# Minibinder designs against N-acetyl-alpha-D-glucosaminyl L-malate deacetylase 1

Target sequence: MGQPEPLTPLAEDWQRALAVVAHPDDLEFGAAAAVARWTGQGKQVVYCLLTSGEAGIDGMPPERSRVLREEEQRASAAVVGVDTVEFLGLPDGLLEYGVALRREIAAVVRRHRPDIVLTNNFRDTWDGAYALNQADHIACGRATLDAVRDAGNRWIFPEQLTDGVRPWSRVREVWAAGSPQARHGVDVTASFDRGVASLRAHGAYLSGLGDGGFDAEEFLEGLARPAGGRLGVRYGAAFEVFRIDLA

Starting binder sequence: MKFKSRAEQLYAIQFFMVLAAEGMPKLMEKLAELFSKNPDAAKALRKLYKENPGRDPLDVIKEFLEQNS

The complex structures here are predictions, and every effect on binding is inferred from scoring their interfaces rather than measured.

## Design 1: Tyr11Arg/Gly23Ile/Pro25Val

With Tyr11Arg/Gly23Ile/Pro25Val, the design is predicted to bind far more weakly than its parent, the starting binder. In the parent, Tyr11 on helix 1 lies against target Phe214, Glu218 and Phe219, and hydrogen-bonds to Glu218 and the backbone of Asp215. Binder Gly23 and Pro25 have little or no contact with the target.

The edited binder cannot be placed reliably, so its contacts are unknown. Losing an aromatic ring beside the target's phenylalanines is a plausible cause, but the three edits cannot be separated. The parent stays.

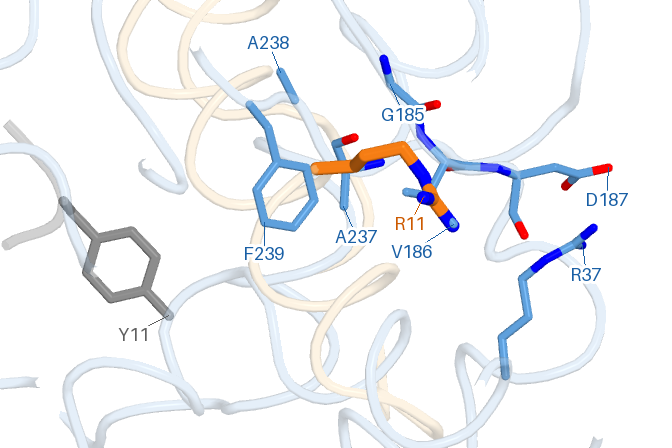
Tyr11Arg overlaid on the parent's pose near target Arg37, Asp187 and Phe239, with the old side chain gray, the new one orange and target residues blue. Dashes in these pictures mark polar contacts in a single prediction; some don't hold up in repeat predictions, and the text doesn't count them.

## Design 2: Met24Gln

Met24Gln leaves predicted binding essentially unchanged. The position lies in the binder loop after helix 1, where neither methionine nor glutamine makes a lasting contact with the target, which probably explains the indifference. The edit is not kept.

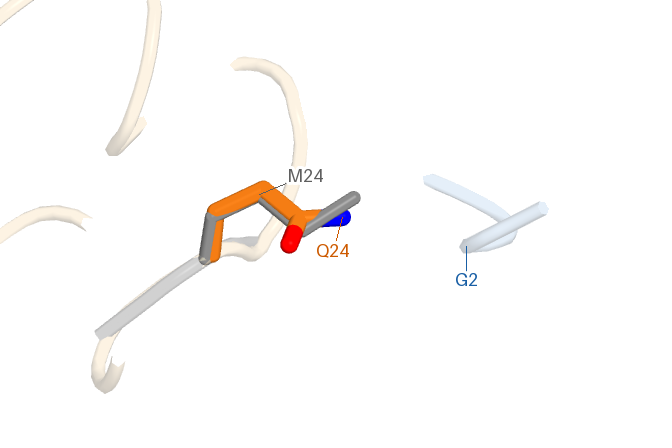
Met24Gln, shown with target Gly2.

## Design 3: Ala21Met

The Ala21Met design is predicted to bind more tightly than the parent. Near the end of binder helix 1, alanine only grazes target Pro4, Pro226 and Arg230. Methionine reaches a target helix and settles against Leu223, Pro226 and Ala227. Its long, flexible side chain appears to cover a nonpolar patch that alanine is too short to fill. This design becomes the parent.

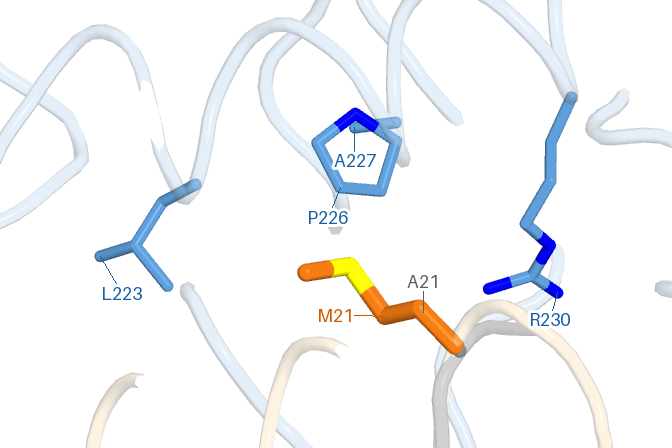
Ala21Met with target Leu223, Pro226, Ala227 and Arg230.

## Design 4: Tyr49Phe

Tyr49Phe is inferior to the parent by the score. Tyr49, on binder helix 3, rests against target Glu218, whereas phenylalanine hardly reaches it. The edit removes only the hydroxyl, suggesting that this polar tip helps hold the ring against the target. Tyrosine is retained.

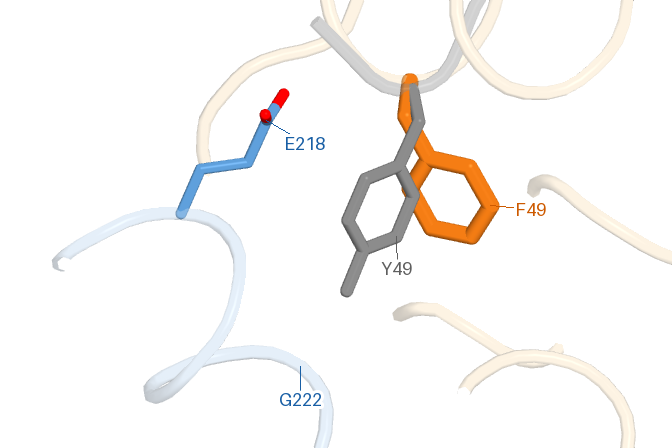
Tyr49Phe beside target Glu218 and Gly222.

## Design 5: Phe16His

With Phe16His, the binder is predicted to bind more weakly. Phe16 on helix 1 sits against target Asp127 and Tyr130, both in a loop. Histidine keeps these contacts and adds a hydrogen bond to Asp127, so the contacts alone do not explain the decline. Possibly the new bond fails to repay the cost of burying a smaller, more polar ring. The edit is dropped.

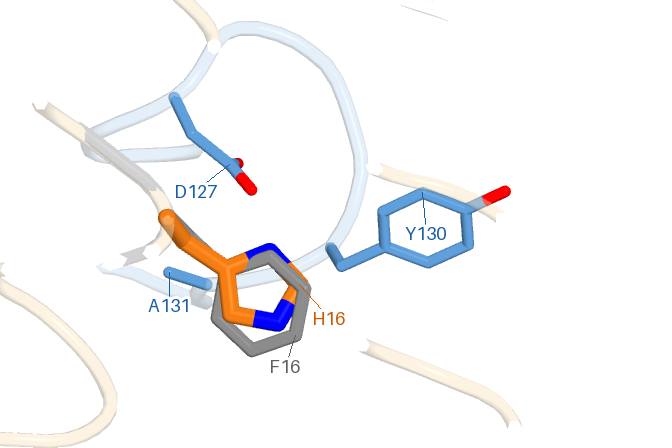
Phe16His with target Asp127, Tyr130 and Ala131.

## Design 6: Lys43Phe

Lys43Phe makes the design inferior by the score. Lys43 on binder helix 3 has no consistent partner on the target, and phenylalanine merely brushes target Asp211, an acidic residue with little to offer a nonpolar ring. Elsewhere, binder Met21 loses its contact with target Leu223, so the cost may come from a small shift in how the binder sits. The parent is unchanged.

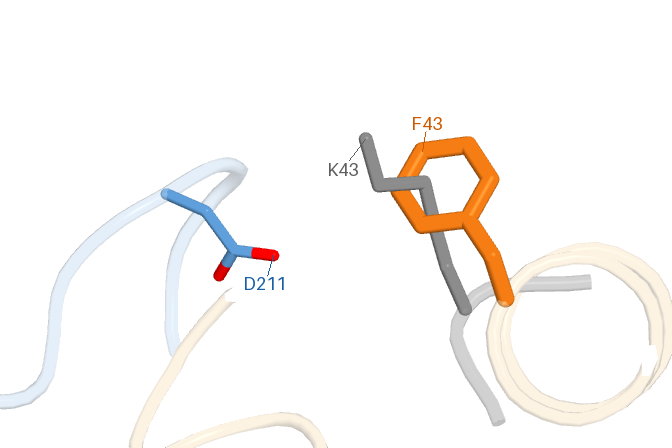
Lys43Phe near target Asp211.

## Design 7: Arg6Phe/Ala7Gly/Tyr11Gln

The combination Arg6Phe/Ala7Gly/Tyr11Gln is predicted to bind much more weakly. In the parent, Arg6 and Ala7 at the start of helix 1 touch target Leu209 and form backbone-to-backbone hydrogen bonds with it. Those bonds disappear, although binder Phe6 still leans on that leucine and Gly7 skims it. Binder Gln11 trades the tyrosine's packing and hydrogen bonds for a faint touch on target Phe219.

Binder Leu10, Gln14 and Arg46 also lose contacts, while Lys50 gains one with target Gly213. This end of helix 1 seems to loosen, though no single edit can be blamed. None is carried forward.

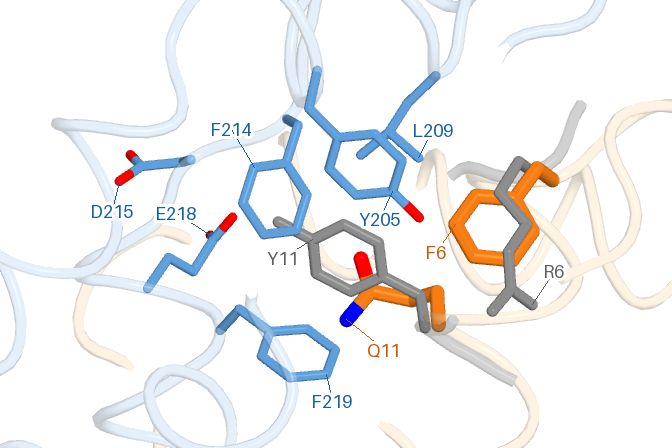
Tyr11Gln and Arg6Phe with target Leu209, Phe214, Asp215, Glu218 and Phe219.

## Design 8: Arg6Lys/Val18Ile/Ala20Asn

Arg6Lys/Val18Ile/Ala20Asn is superior to the parent by the score. All three edits lie on binder helix 1. Lys6 preserves the interactions with target Leu209 and adds a hydrogen bond to the backbone of target Gly56. The larger Ile18 covers target Gly222 as well as Pro226. Asn20 stays against target Asp127 and hydrogen-bonds to the backbone of target Pro180, which an alanine side chain cannot do.

Elsewhere, binder Leu10 gains contact with target Phe214, and binder Gln14 loses contact with target Gly222. Each edit extends its position's reach while keeping the old partners, so any of them may contribute. All three join Met21 in the new parent.

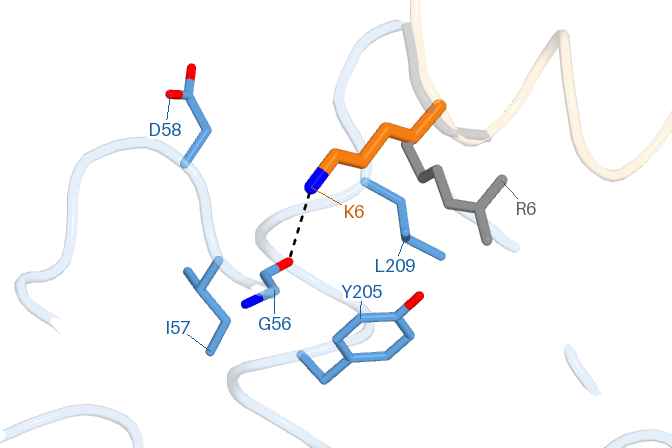
Arg6Lys with target Gly56, Ile57, Asp58, Tyr205 and Leu209.

## Design 9: Ala7Gly/Leu10Phe/Ala32Ile

The Ala7Gly/Leu10Phe/Ala32Ile design is predicted to bind more weakly. Binder Gly7 keeps the backbone hydrogen bond to target Leu209 but loses alanine's packing there. Binder Leu10 nestles among target Phe29, Leu209, Phe214 and Phe219, and phenylalanine in its place no longer meets Phe214. On binder helix 2, Ile32 touches target Tyr130 just as alanine does.

A poorer fit in the hydrophobic cluster could be responsible, as could glycine's tendency to destabilize helices. The edits are discarded.

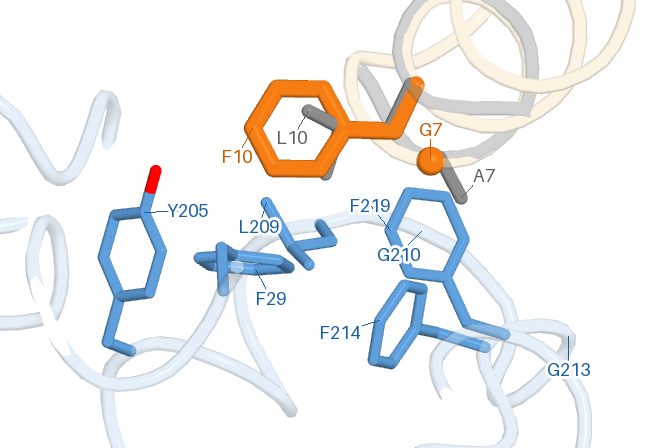
Leu10Phe and Ala7Gly with target Phe29, Leu209, Phe214 and Phe219.

## Design 10: Tyr49Lys

Tyr49Lys is far inferior by the score. In the current parent, Tyr49 both lies against target Glu218 and hydrogen-bonds to its backbone. With lysine, the prediction finds no dependable binding arrangement. A positive charge might look suitable beside a glutamate, but this result and design 4 together suggest that the site favors tyrosine's combination of ring and hydroxyl. The parent keeps Tyr49.

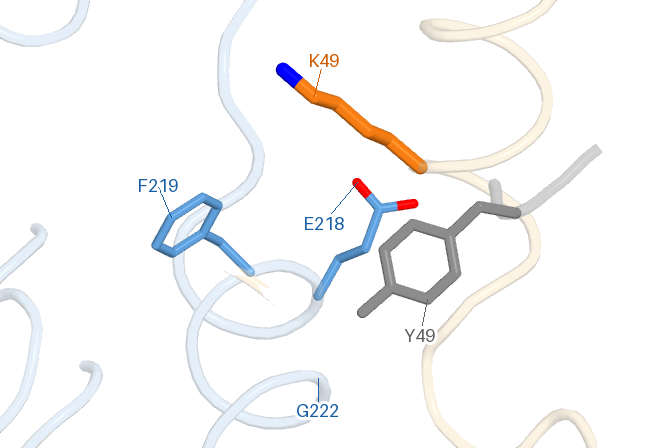
Tyr49Lys overlaid on the parent's pose, with target Glu218, Phe219 and Gly222.

## Design 11: Met17Trp/Met21Ile/Arg46Asn

With Met17Trp/Met21Ile/Arg46Asn, the binder is predicted to bind far more weakly. Met17 on helix 1 bridges target Trp126 and Leu223. The bulkier tryptophan keeps Leu223 but leaves Trp126, instead touching target Ala238 and hydrogen-bonding to the backbone of Gly178. Binder Ile21 meets target Ala227 and Arg230 but gives up Leu223 and Pro226. On binder helix 3, the shorter Asn46 loses arginine's hydrogen bond to the backbone of target Gly213.

New contacts from binder Ala7, Gln14 and Lys50 do not compensate. Flexible methionines may follow this surface better than rigid or branched replacements, though the loss at position 46 could also matter. The parent stands.

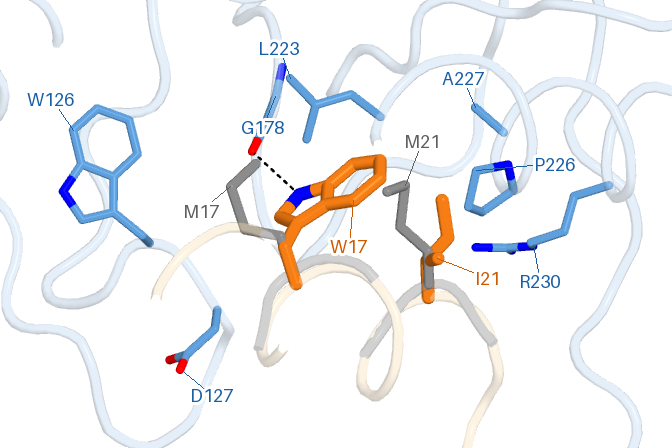
Met17Trp and Met21Ile with target Trp126, Gly178, Leu223, Pro226, Ala227 and Arg230.

## Design 12: Glu8Gln/Asn20Arg/Lys50Arg

Glu8Gln/Asn20Arg/Lys50Arg gives a design that is greatly inferior by the score. In the parent, Glu8 has no persistent target contact and Lys50 only grazes target Glu218, while Asn20 engages target Asp127 and the backbone of Pro180. The new complex is too uncertain for its contacts to be read. Arginine may be too large for position 20 despite the nearby acid, but that edit is not tested alone. All three are dropped.

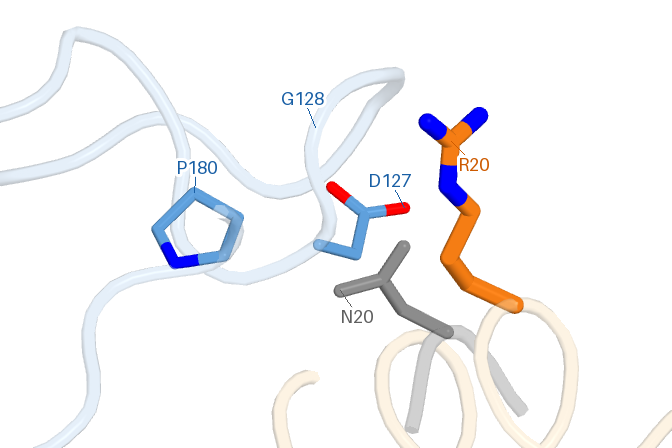
Asn20Arg with target Asp127, Gly128 and Pro180.

## Design 13: Leu10Asp/Ile13Val/Tyr49Asp

Leu10Asp/Ile13Val/Tyr49Asp is predicted to bind much more weakly, and no trustworthy placement of the binder emerges. In the parent's arrangement, binder Asp10 would bury a charge in the hydrophobic cluster around target Phe29 and Phe219, and binder Asp49 would face the like charge of target Glu218. Binder Val13 would shorten a side chain that contacts target Trp126 and Ala131. Either aspartate is a plausible cause, and none of the edits is kept.

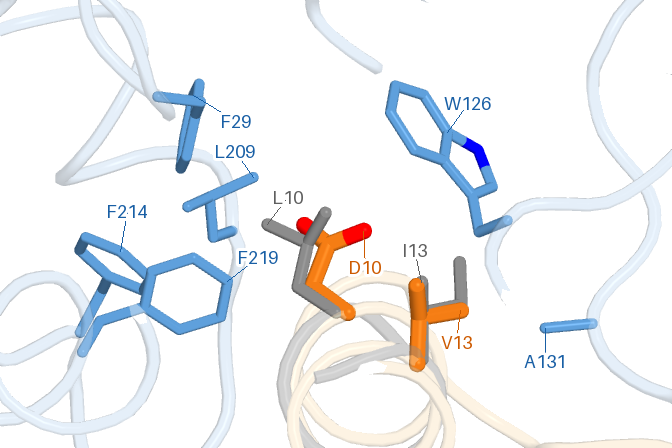
Leu10Asp and Ile13Val overlaid on the parent's pose, with target Phe29, Trp126, Ala131, Leu209, Phe214 and Phe219.

## Design 14: Asp56Glu

Asp56Glu is about level with the parent by the score. Asp56, in the loop before binder helix 4, scarcely reaches target Arg225, while the longer glutamate forms a salt bridge with it. Ion pairs at an interface's edge compete with water and restrict flexible side chains, which may explain the lack of benefit. The parent retains aspartate.

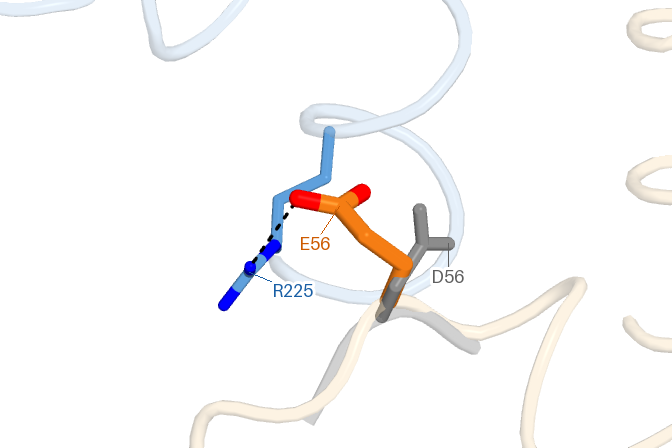
Asp56Glu beside target Arg225.

## Design 15: Tyr11Lys/Phe16Met/Met17Leu

The Tyr11Lys/Phe16Met/Met17Leu design is far inferior by the score. Binder Lys11 makes only glancing contact with target Phe219 and none of tyrosine's hydrogen bonds. Binder Met16 keeps target Asp127 and Tyr130 as partners, and binder Leu17 keeps target Trp126 and Leu223 while adding Asp127. Along the same helix, binder Lys6, Ile13 and Glu22 lose interactions.

The contacts point to position 11, in line with designs 1 and 7, although Tyr11 is never edited alone. The edits are not adopted.

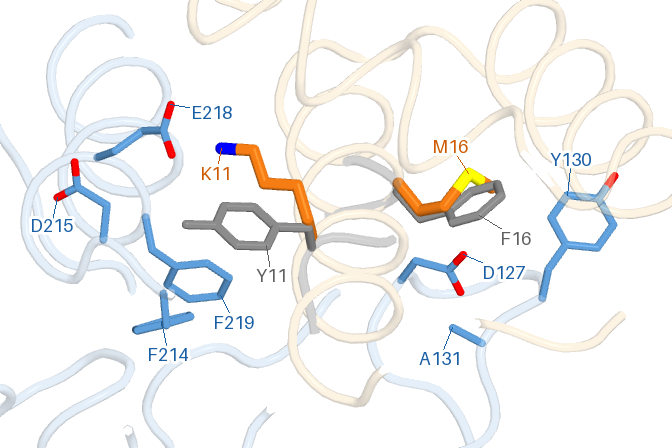
Tyr11Lys and Phe16Met with target Asp127, Tyr130, Phe214, Glu218 and Phe219.

## Design 16: Ala7Lys/Leu10Phe/Ile13Val

With Ala7Lys/Leu10Phe/Ile13Val, the design is predicted to bind more weakly. Binder Lys7 keeps its hold on target Leu209, adds contact with Asp211 and Phe214, and hydrogen-bonds to the backbones of Asp211 and Gly213. Binder Val13 retains isoleucine's partners, and binder Arg46 gains a salt bridge with target Asp211.

However, binder Phe10 again misses target Phe214, and binder Tyr11 loses both that ring and its bond to the backbone of target Asp215. Disturbing this core seems to outweigh the added polar contacts. The parent is retained.

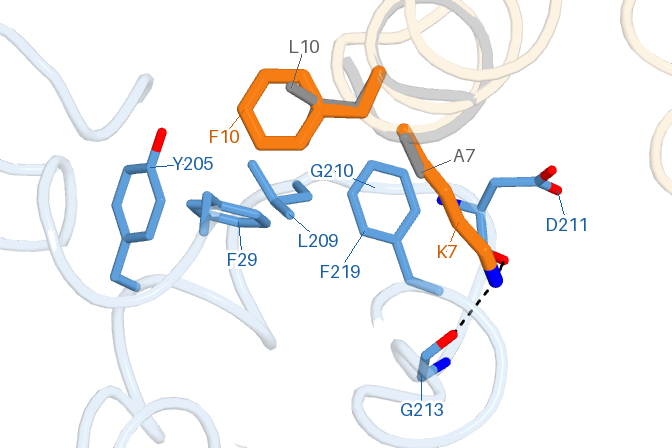
Ala7Lys and Leu10Phe with target Phe29, Leu209, Asp211, Gly213 and Phe219.

## The final design

The best binder overall is design 8, which carries Arg6Lys/Val18Ile/Ala20Asn/Ala21Met and is predicted to bind more tightly than the starting binder.

Final sequence: MKFKSKAEQLYAIQFFMILNMEGMPKLMEKLAELFSKNPDAAKALRKLYKENPGRDPLDVIKEFLEQNS

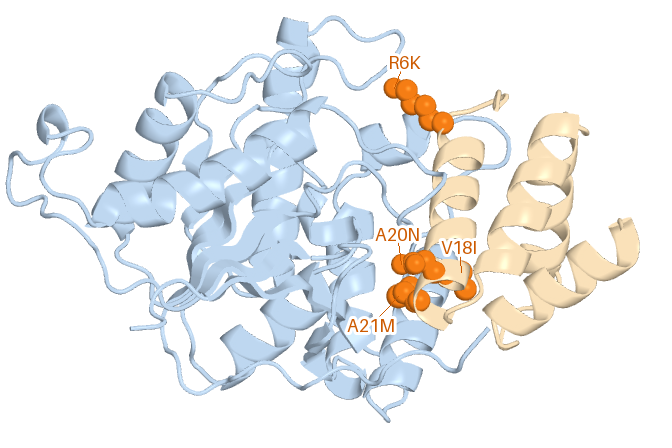
The final complex, with the target pale blue, the binder pale orange and side chains that differ from the start as orange spheres.

## What this target wants from a binder

The predictions favor a closely fitted, mostly hydrophobic face on binder helix 1. Leucine at position 10 and tyrosine at 11 suit the cluster around target Phe214 and Phe219, while the backbone of binder positions 6 and 7 bonds to target Leu209. Binder Ile13, Phe16 and Met17 cover the target loop from Trp126 to Ala131. A long, flexible nonpolar side chain at position 21 reaches target Leu223, Pro226 and Ala227, and methionine there is the only gain traced to a single edit.

Around this face, the favored polar residues hydrogen-bond to the target's backbone: binder Lys6, Gln14, Asn20, Arg46 and Tyr49. Lys6 and Asn20 are supported only as a set with Ile18, while Tyr49 appears to need both its ring and its hydroxyl.

The predictions disfavor histidine at binder position 16, phenylalanine at 43 and every replacement tried at 49. On the less direct evidence of combined edits, they also disfavor replacing Tyr11, glycine at 7, charge or extra bulk at 10, tryptophan at 17, arginine at 20 and isoleucine at 21. An added hydrogen bond or salt bridge does not by itself ensure tighter predicted binding, especially when it comes at the expense of hydrophobic fit.